The binder, an antibody Fv, covers a surface of a DinB family protein where several helices meet short strands and their connecting loop. This patch mixes hydrophobic side chains with histidines and acidic residues.

Target sequence: MISYQVQSEKGFTDKIGELVCMLEHSRAVTITEVAELTQEELDECESGGNSIGMLLSHIAAIEYVHQVISFEHRDLTEEEMEEWGPALELGEKAQQKYHSLSIDEYLDVMEAIRDQTLELLKEKDDAWLYENREWPNGVSYNPYYLWFHVMEDEISHRGQIRSKLRAWNNKAAL

Starting Fv: VH: QITLKESGPTLVKPTQTLTLTCTFSGFYFLTTDVLLSWIRQPPGKALEWLASIIWFEFDDYNPSLKSRLTVTKDTSKNQVVLTMTNMDPVDTATYYCARMESRAFAYWGQGTLVTVSS VL: DIQMTQSPSSLSTSVGDRVTITCRASQDIDKYLAWYQQKPGKAPKLLIYDASTLQSGVASRFSGSGSGTDFTFTISSLQPEDVATYFCQQGGTTLPTFGQGTKLEIK

All structures and binding outcomes here are computed, and none is an experimental measurement. Binder residues carry H: (heavy chain) or L: (light chain), numbered sequentially along each chain; target residues have no prefix.

At the start, CDR-H1 reaches I69 and M81, CDR-H2 lies against I62, H66, L88, W135 and H149, and CDR-H3 meets E134, P136 and N137. L:T94 touches V139. Each mutant is built on and compared with the working design, the best so far.

## Mutant 1

H:R103F replaces an arginine that forms a salt bridge with E134 and a backbone hydrogen bond with P136. Computed binding goes down, and the mutation is dropped. Phenylalanine keeps the backbone bond and touches N137 and G138, which apparently does not repay the lost charge pair.

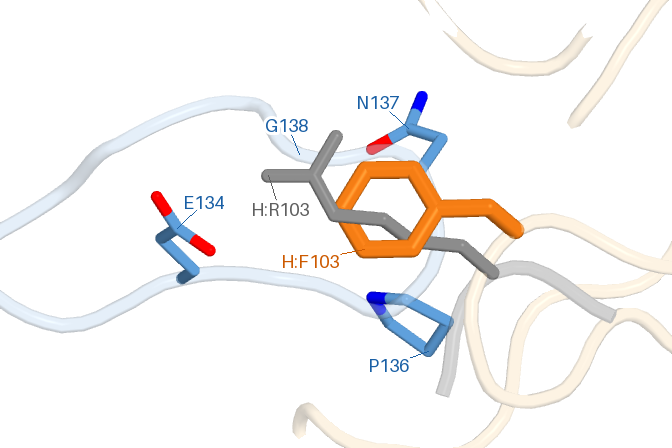
H:R103F beside E134, P136, N137 and G138, with the old side chain gray, the new one orange and target residues blue. Here and below, any dashes link polar atoms that lie close in one sampled model; a bond that most other predictions lack is treated as absent in the text.

## Mutant 2

H:L30V, H:T31A and H:F56N come together. The leucine has no steady contact, the threonine grazes I69, and the phenylalanine rests on I62 and L88 while hydrogen-bonding to H149 through its backbone. The result is a large predicted gain, and this becomes the working design.

H:V30 now meets L88, H:A31 meets V65, and H:N56 retains only the backbone bond. Smaller side chains may let the loops settle against the helices, though no single mutation can be credited.

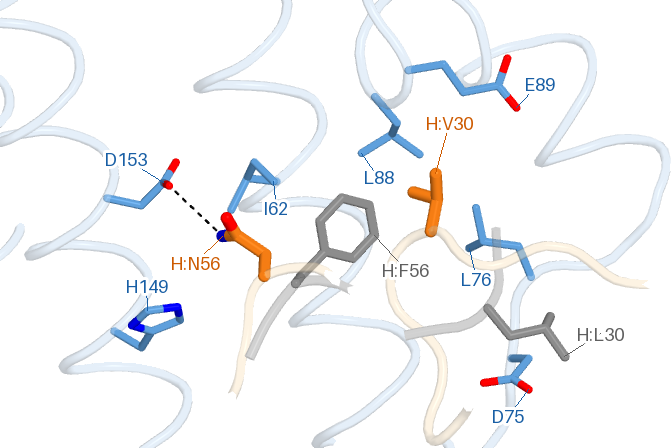
H:F56N and H:L30V among I62, L88, E89, H149 and D153.

## Mutant 3

H:A31S and H:D33N alter an alanine touching V65 and an aspartate that skims D75, W135 and P136. The pair is predicted to be tolerated, without gain, and is not kept. Both new side chains hydrogen-bond to D75, so the contacts alone do not explain the flat result.

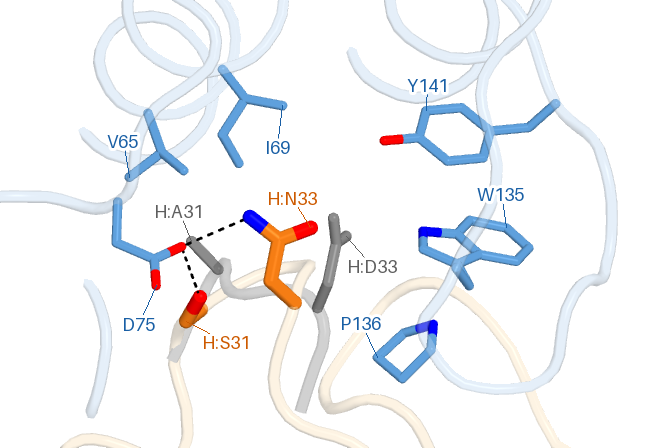
H:D33N and H:A31S near V65, D75, W135 and P136.

## Mutant 4

H:E57Y replaces a glutamate that hydrogen-bonds to H66, touches W135 and bonds to Y145 through its backbone. H:M100T shortens a side chain lying on P136 and N137. Together they are predicted to stabilize the complex, and both enter the working design.

H:Y57 keeps the H66 bond and fits among H66, W135, Y145, L146 and H149, while H:T100 touches only P136. Nearby, H:W55 gains contact with H66, and H:N56 gains a hydrogen bond to H149. Filling this largely aromatic pocket plausibly helps, but the two mutations are not separated.

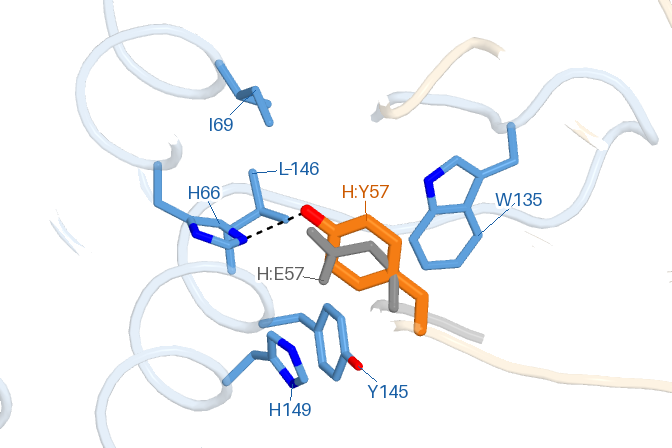
H:E57Y among H66, W135, Y145, L146 and H149.

## Mutant 5

H:Y57L removes the ring from that pocket, and H:T100F enlarges the residue on P136. Computed binding goes down sharply; neither is kept. Leucine reaches only W135 and H149 and cannot make the H66 bond, while phenylalanine contacts P136 and N137. The poorly filled pocket is the likelier cause, although bulk at H:100 may contribute.

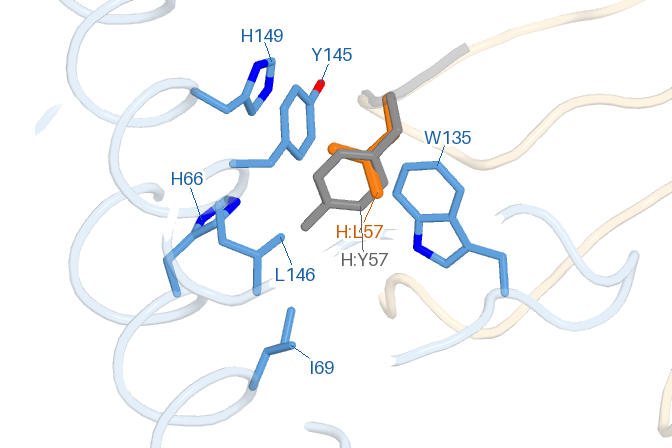
H:Y57L with H66, W135, Y145, L146 and H149.

## Mutant 6

H:A31L and H:T100L put leucines in place of residues now touching D75 and P136, respectively. Computed binding is about level, so the working design stands. H:L31 still meets D75 and H:L100 adds N137, while H:W55 loses V65 and H66. Small gains and losses may cancel.

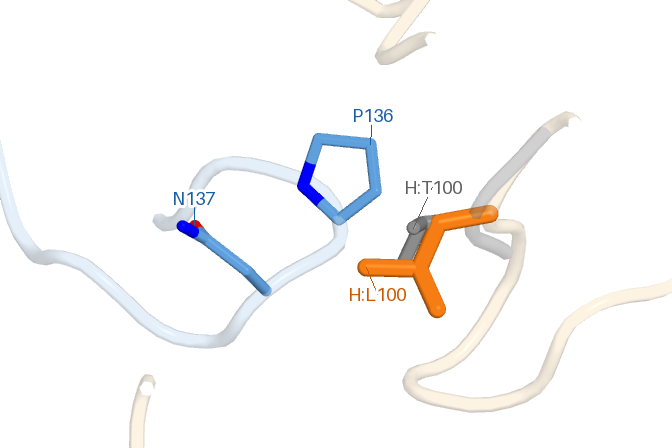
H:T100L beside P136 and N137.

## Mutant 7

H:V30E puts an acid where valine contacts L88 and E89. It is predicted to be tolerated but no better, and valine stays. Glutamate preserves both contacts despite the like charge of E89, perhaps because its methylene groups stand in for valine.

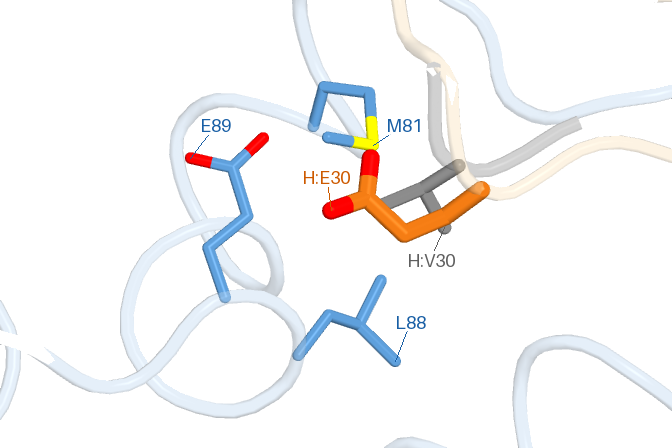
H:V30E near M81, L88 and E89.

## Mutant 8

H:A31S, now alone, adds a hydroxyl to the alanine lying against D75. This is predicted to be advantageous and joins the working design. Serine hydrogen-bonds to D75, the likely source of the gain, while H:T32 exchanges its backbone bond to D75 for contact with Y141. In mutant 3, either H:D33N or the different background may have masked the benefit.

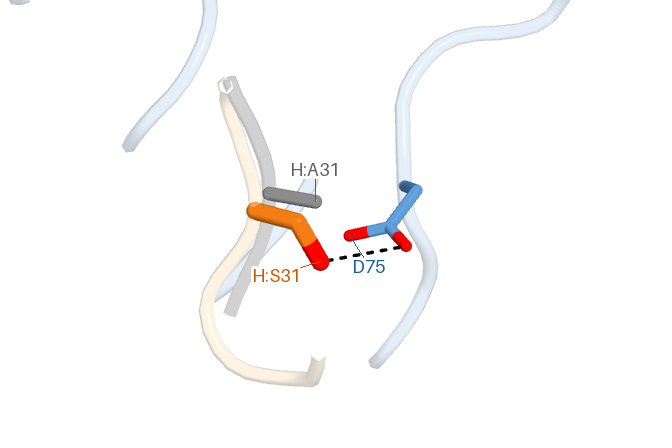
H:A31S next to D75.

## Mutant 9

H:Y28K and H:Y57S remove two tyrosines. The first hydrogen-bonds to E78 and rests against E78 and M81; the second fills the pocket by H66. The pair gives a predicted loss and is discarded. Lysine holds only M81, and serine just brushes H149. Losing ring packing and a hydrogen bond at either site could account for this.

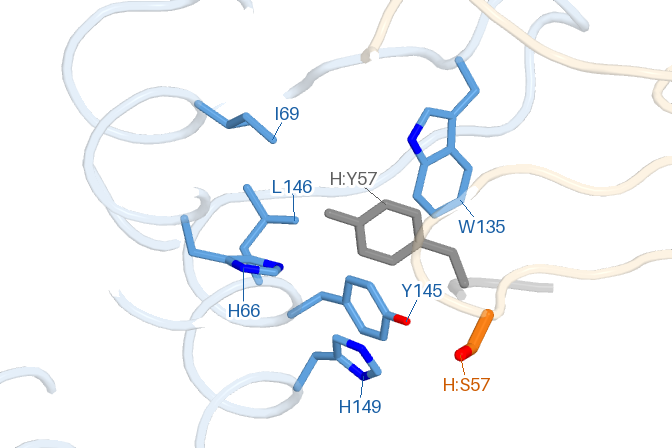
H:Y57S with H66, W135, Y145, L146 and H149.

## Mutant 10

H:L35I, H:N56Y and H:T100E change a leucine on P136 and N137, an asparagine hydrogen-bonded to H149, and the threonine on P136. The combination is predicted to destabilize the complex greatly and is set aside.

Isoleucine keeps the leucine's contacts, and glutamate shifts to N137. Tyrosine bonds to H149 through its backbone and takes over I62 and V65, which H:W55 loses. Competition with that tryptophan would fit mutant 2, where a ring leaves H:56, but the new charge could also be costly.

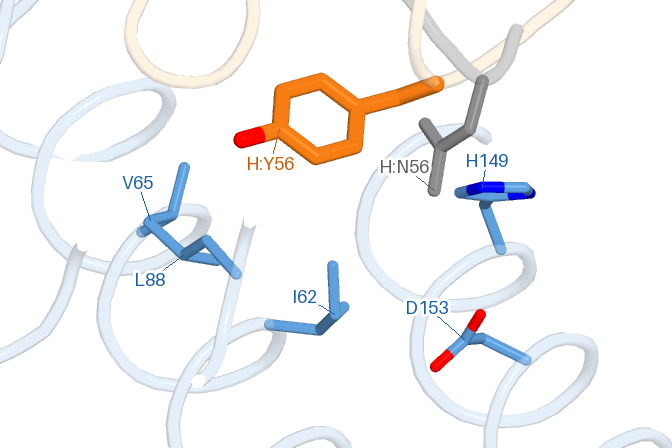
H:N56Y among I62, V65, L88, H149 and D153.

## Mutant 11

H:F58N removes a ring lying against W135, and H:T100V swaps a hydroxyl for a methyl beside P136. Computed binding goes down, leaving the working design unchanged. Asparagine finds no lasting partner, whereas valine touches P136 and N137. The lost aromatic contact seems the more probable reason.

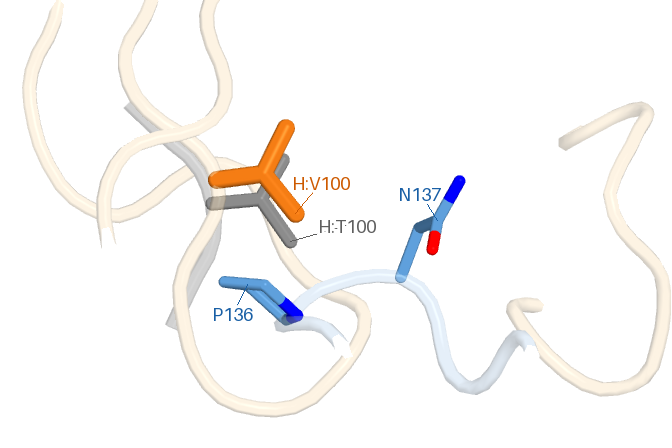
H:T100V beside P136 and N137.

## Mutant 12

H:I54L changes a residue resting on W135, and H:S102G trims one that hardly reaches P136. No clear predicted gain or loss follows, and neither is adopted. Both replacements keep the same contacts, suggesting some freedom of shape here.

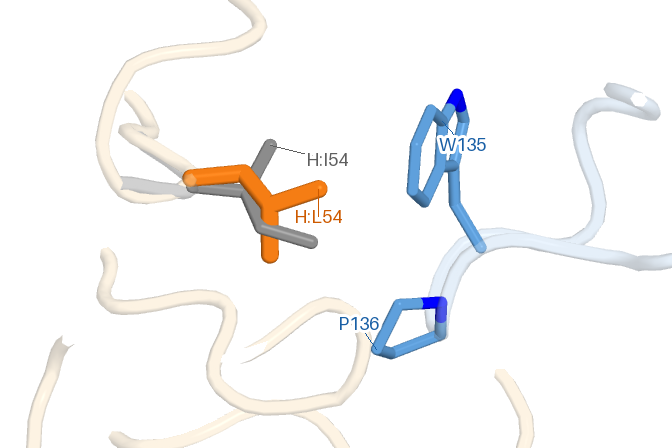
H:I54L near W135 and P136.

## Mutant 13

H:V30Y, H:L35N and H:F58W alter the valine on L88, the leucine on P136 and N137, and the phenylalanine on W135. They are predicted to be strongly damaging and are dropped.

All three keep their partners. Tyrosine adds I62 and a hydrogen bond to the L88 backbone, and tryptophan adds N137 and V139. However, H:W55 loses L88 and H:N56 loses its H149 bond. Larger rings may displace their neighbours, or burying the polar H:N35 may cost too much.

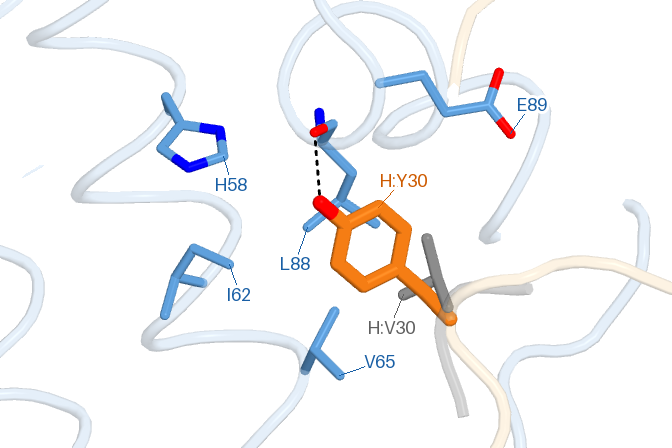
H:V30Y among I62, V65, L88 and E89.

## Mutant 14

H:Y28D and H:S31N replace the tyrosine on E78 and M81 and the serine bonded to D75. A large predicted loss rules the pair out. Aspartate only grazes M81, and asparagine moves to L88. Both hydrogen bonds disappear, and an added negative charge probably suits this acidic stretch poorly.

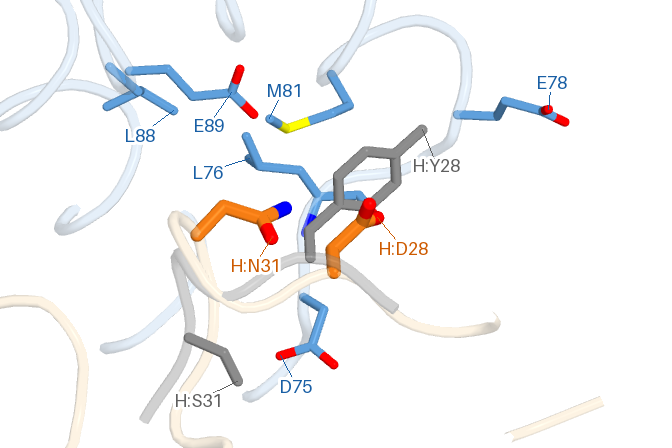
H:S31N and H:Y28D near D75, E78, M81 and L88.

## Mutant 15

H:V30N puts an amide where valine touches L88. Computed binding goes down steeply, so valine remains. Asparagine contacts M81 instead, and H:W55 also loses L88. Uncovering this hydrophobic residue may explain the loss.

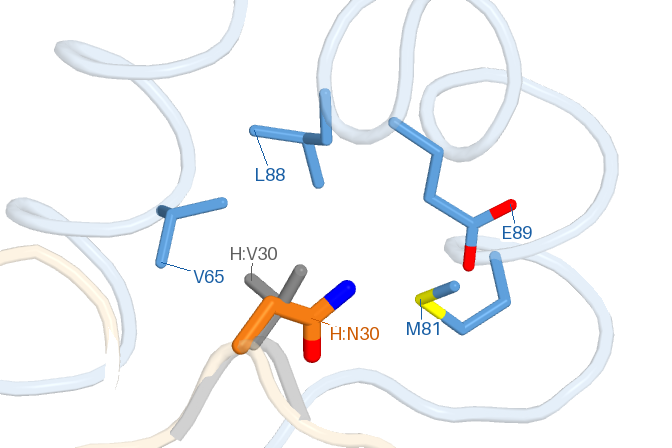
H:V30N with V65, M81, L88 and E89.

## Mutant 16

H:V30K replaces the same valine on L88 with a long, positive side chain. It is predicted to destabilize the complex severely and is not kept. Lysine touches M81, L88 and E89 and forms a salt bridge with E89. These contacts do not explain the result, especially as glutamate is tolerated here in an earlier background.

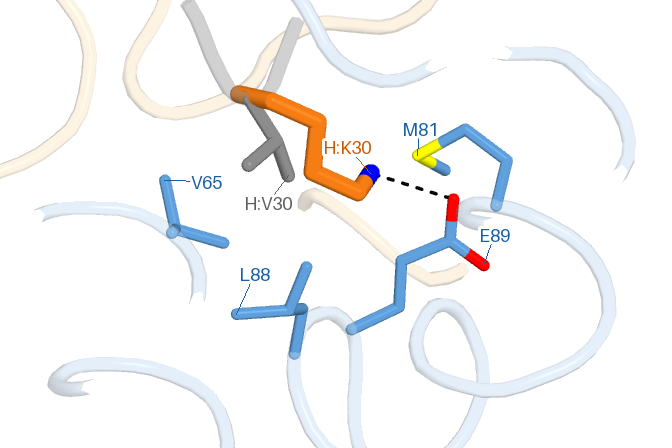
H:V30K with V65, M81, L88 and E89.

## The best design and what the target favors

The best design is mutant 8, which carries H:L30V, H:T31S (by way of alanine), H:F56N, H:E57Y and H:M100T. It shows a large predicted gain over the start, and its interface is modelled with confidence.

Final Fv: VH: QITLKESGPTLVKPTQTLTLTCTFSGFYFVSTDVLLSWIRQPPGKALEWLASIIWNYFDDYNPSLKSRLTVTKDTSKNQVVLTMTNMDPVDTATYYCARTESRAFAYWGQGTLVTVSS VL: DIQMTQSPSSLSTSVGDRVTITCRASQDIDKYLAWYQQKPGKAPKLLIYDASTLQSGVASRFSGSGSGTDFTFTISSLQPEDVATYFCQQGGTTLPTFGQGTKLEIK

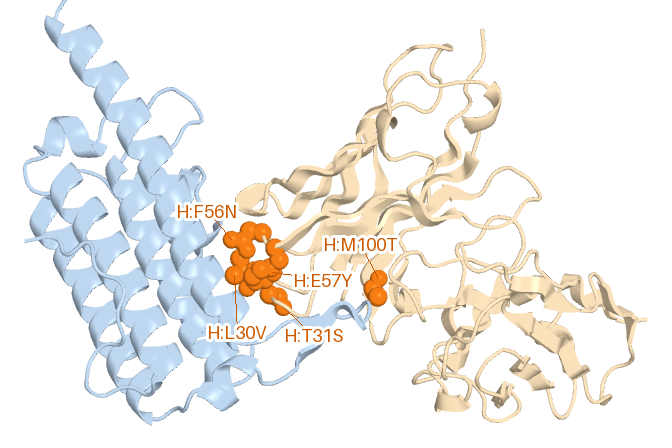
The whole final complex, with the target pale blue, the binder pale orange and side chains that differ from the start as orange spheres.

The predictions favor a heavy-chain interface centred on CDR-H2. Tyrosine at H:57 fills the pocket and bonds to H66, H:W55 covers I62, V65, H66 and L88, and H:F58 lies on W135. At H:56 they favor a compact asparagine bonded to H149.

Around this centre, the target's acids are best met by H:Y28 at E78, H:S31 at D75 and H:R103 at E134; single mutations support the last two. Valine suits H:30 over L88, with glutamate tolerated. H:54, H:100 and H:102 appear more permissive, at least toward leucine, leucine and glycine, respectively.

The predictions argue against asparagine or lysine at H:30 and phenylalanine at H:103. Combined mutants also caution, less directly, against a ring at H:56 and against removing the rings at H:28, H:57 or H:58. An added contact, even a salt bridge, does not by itself raise computed binding.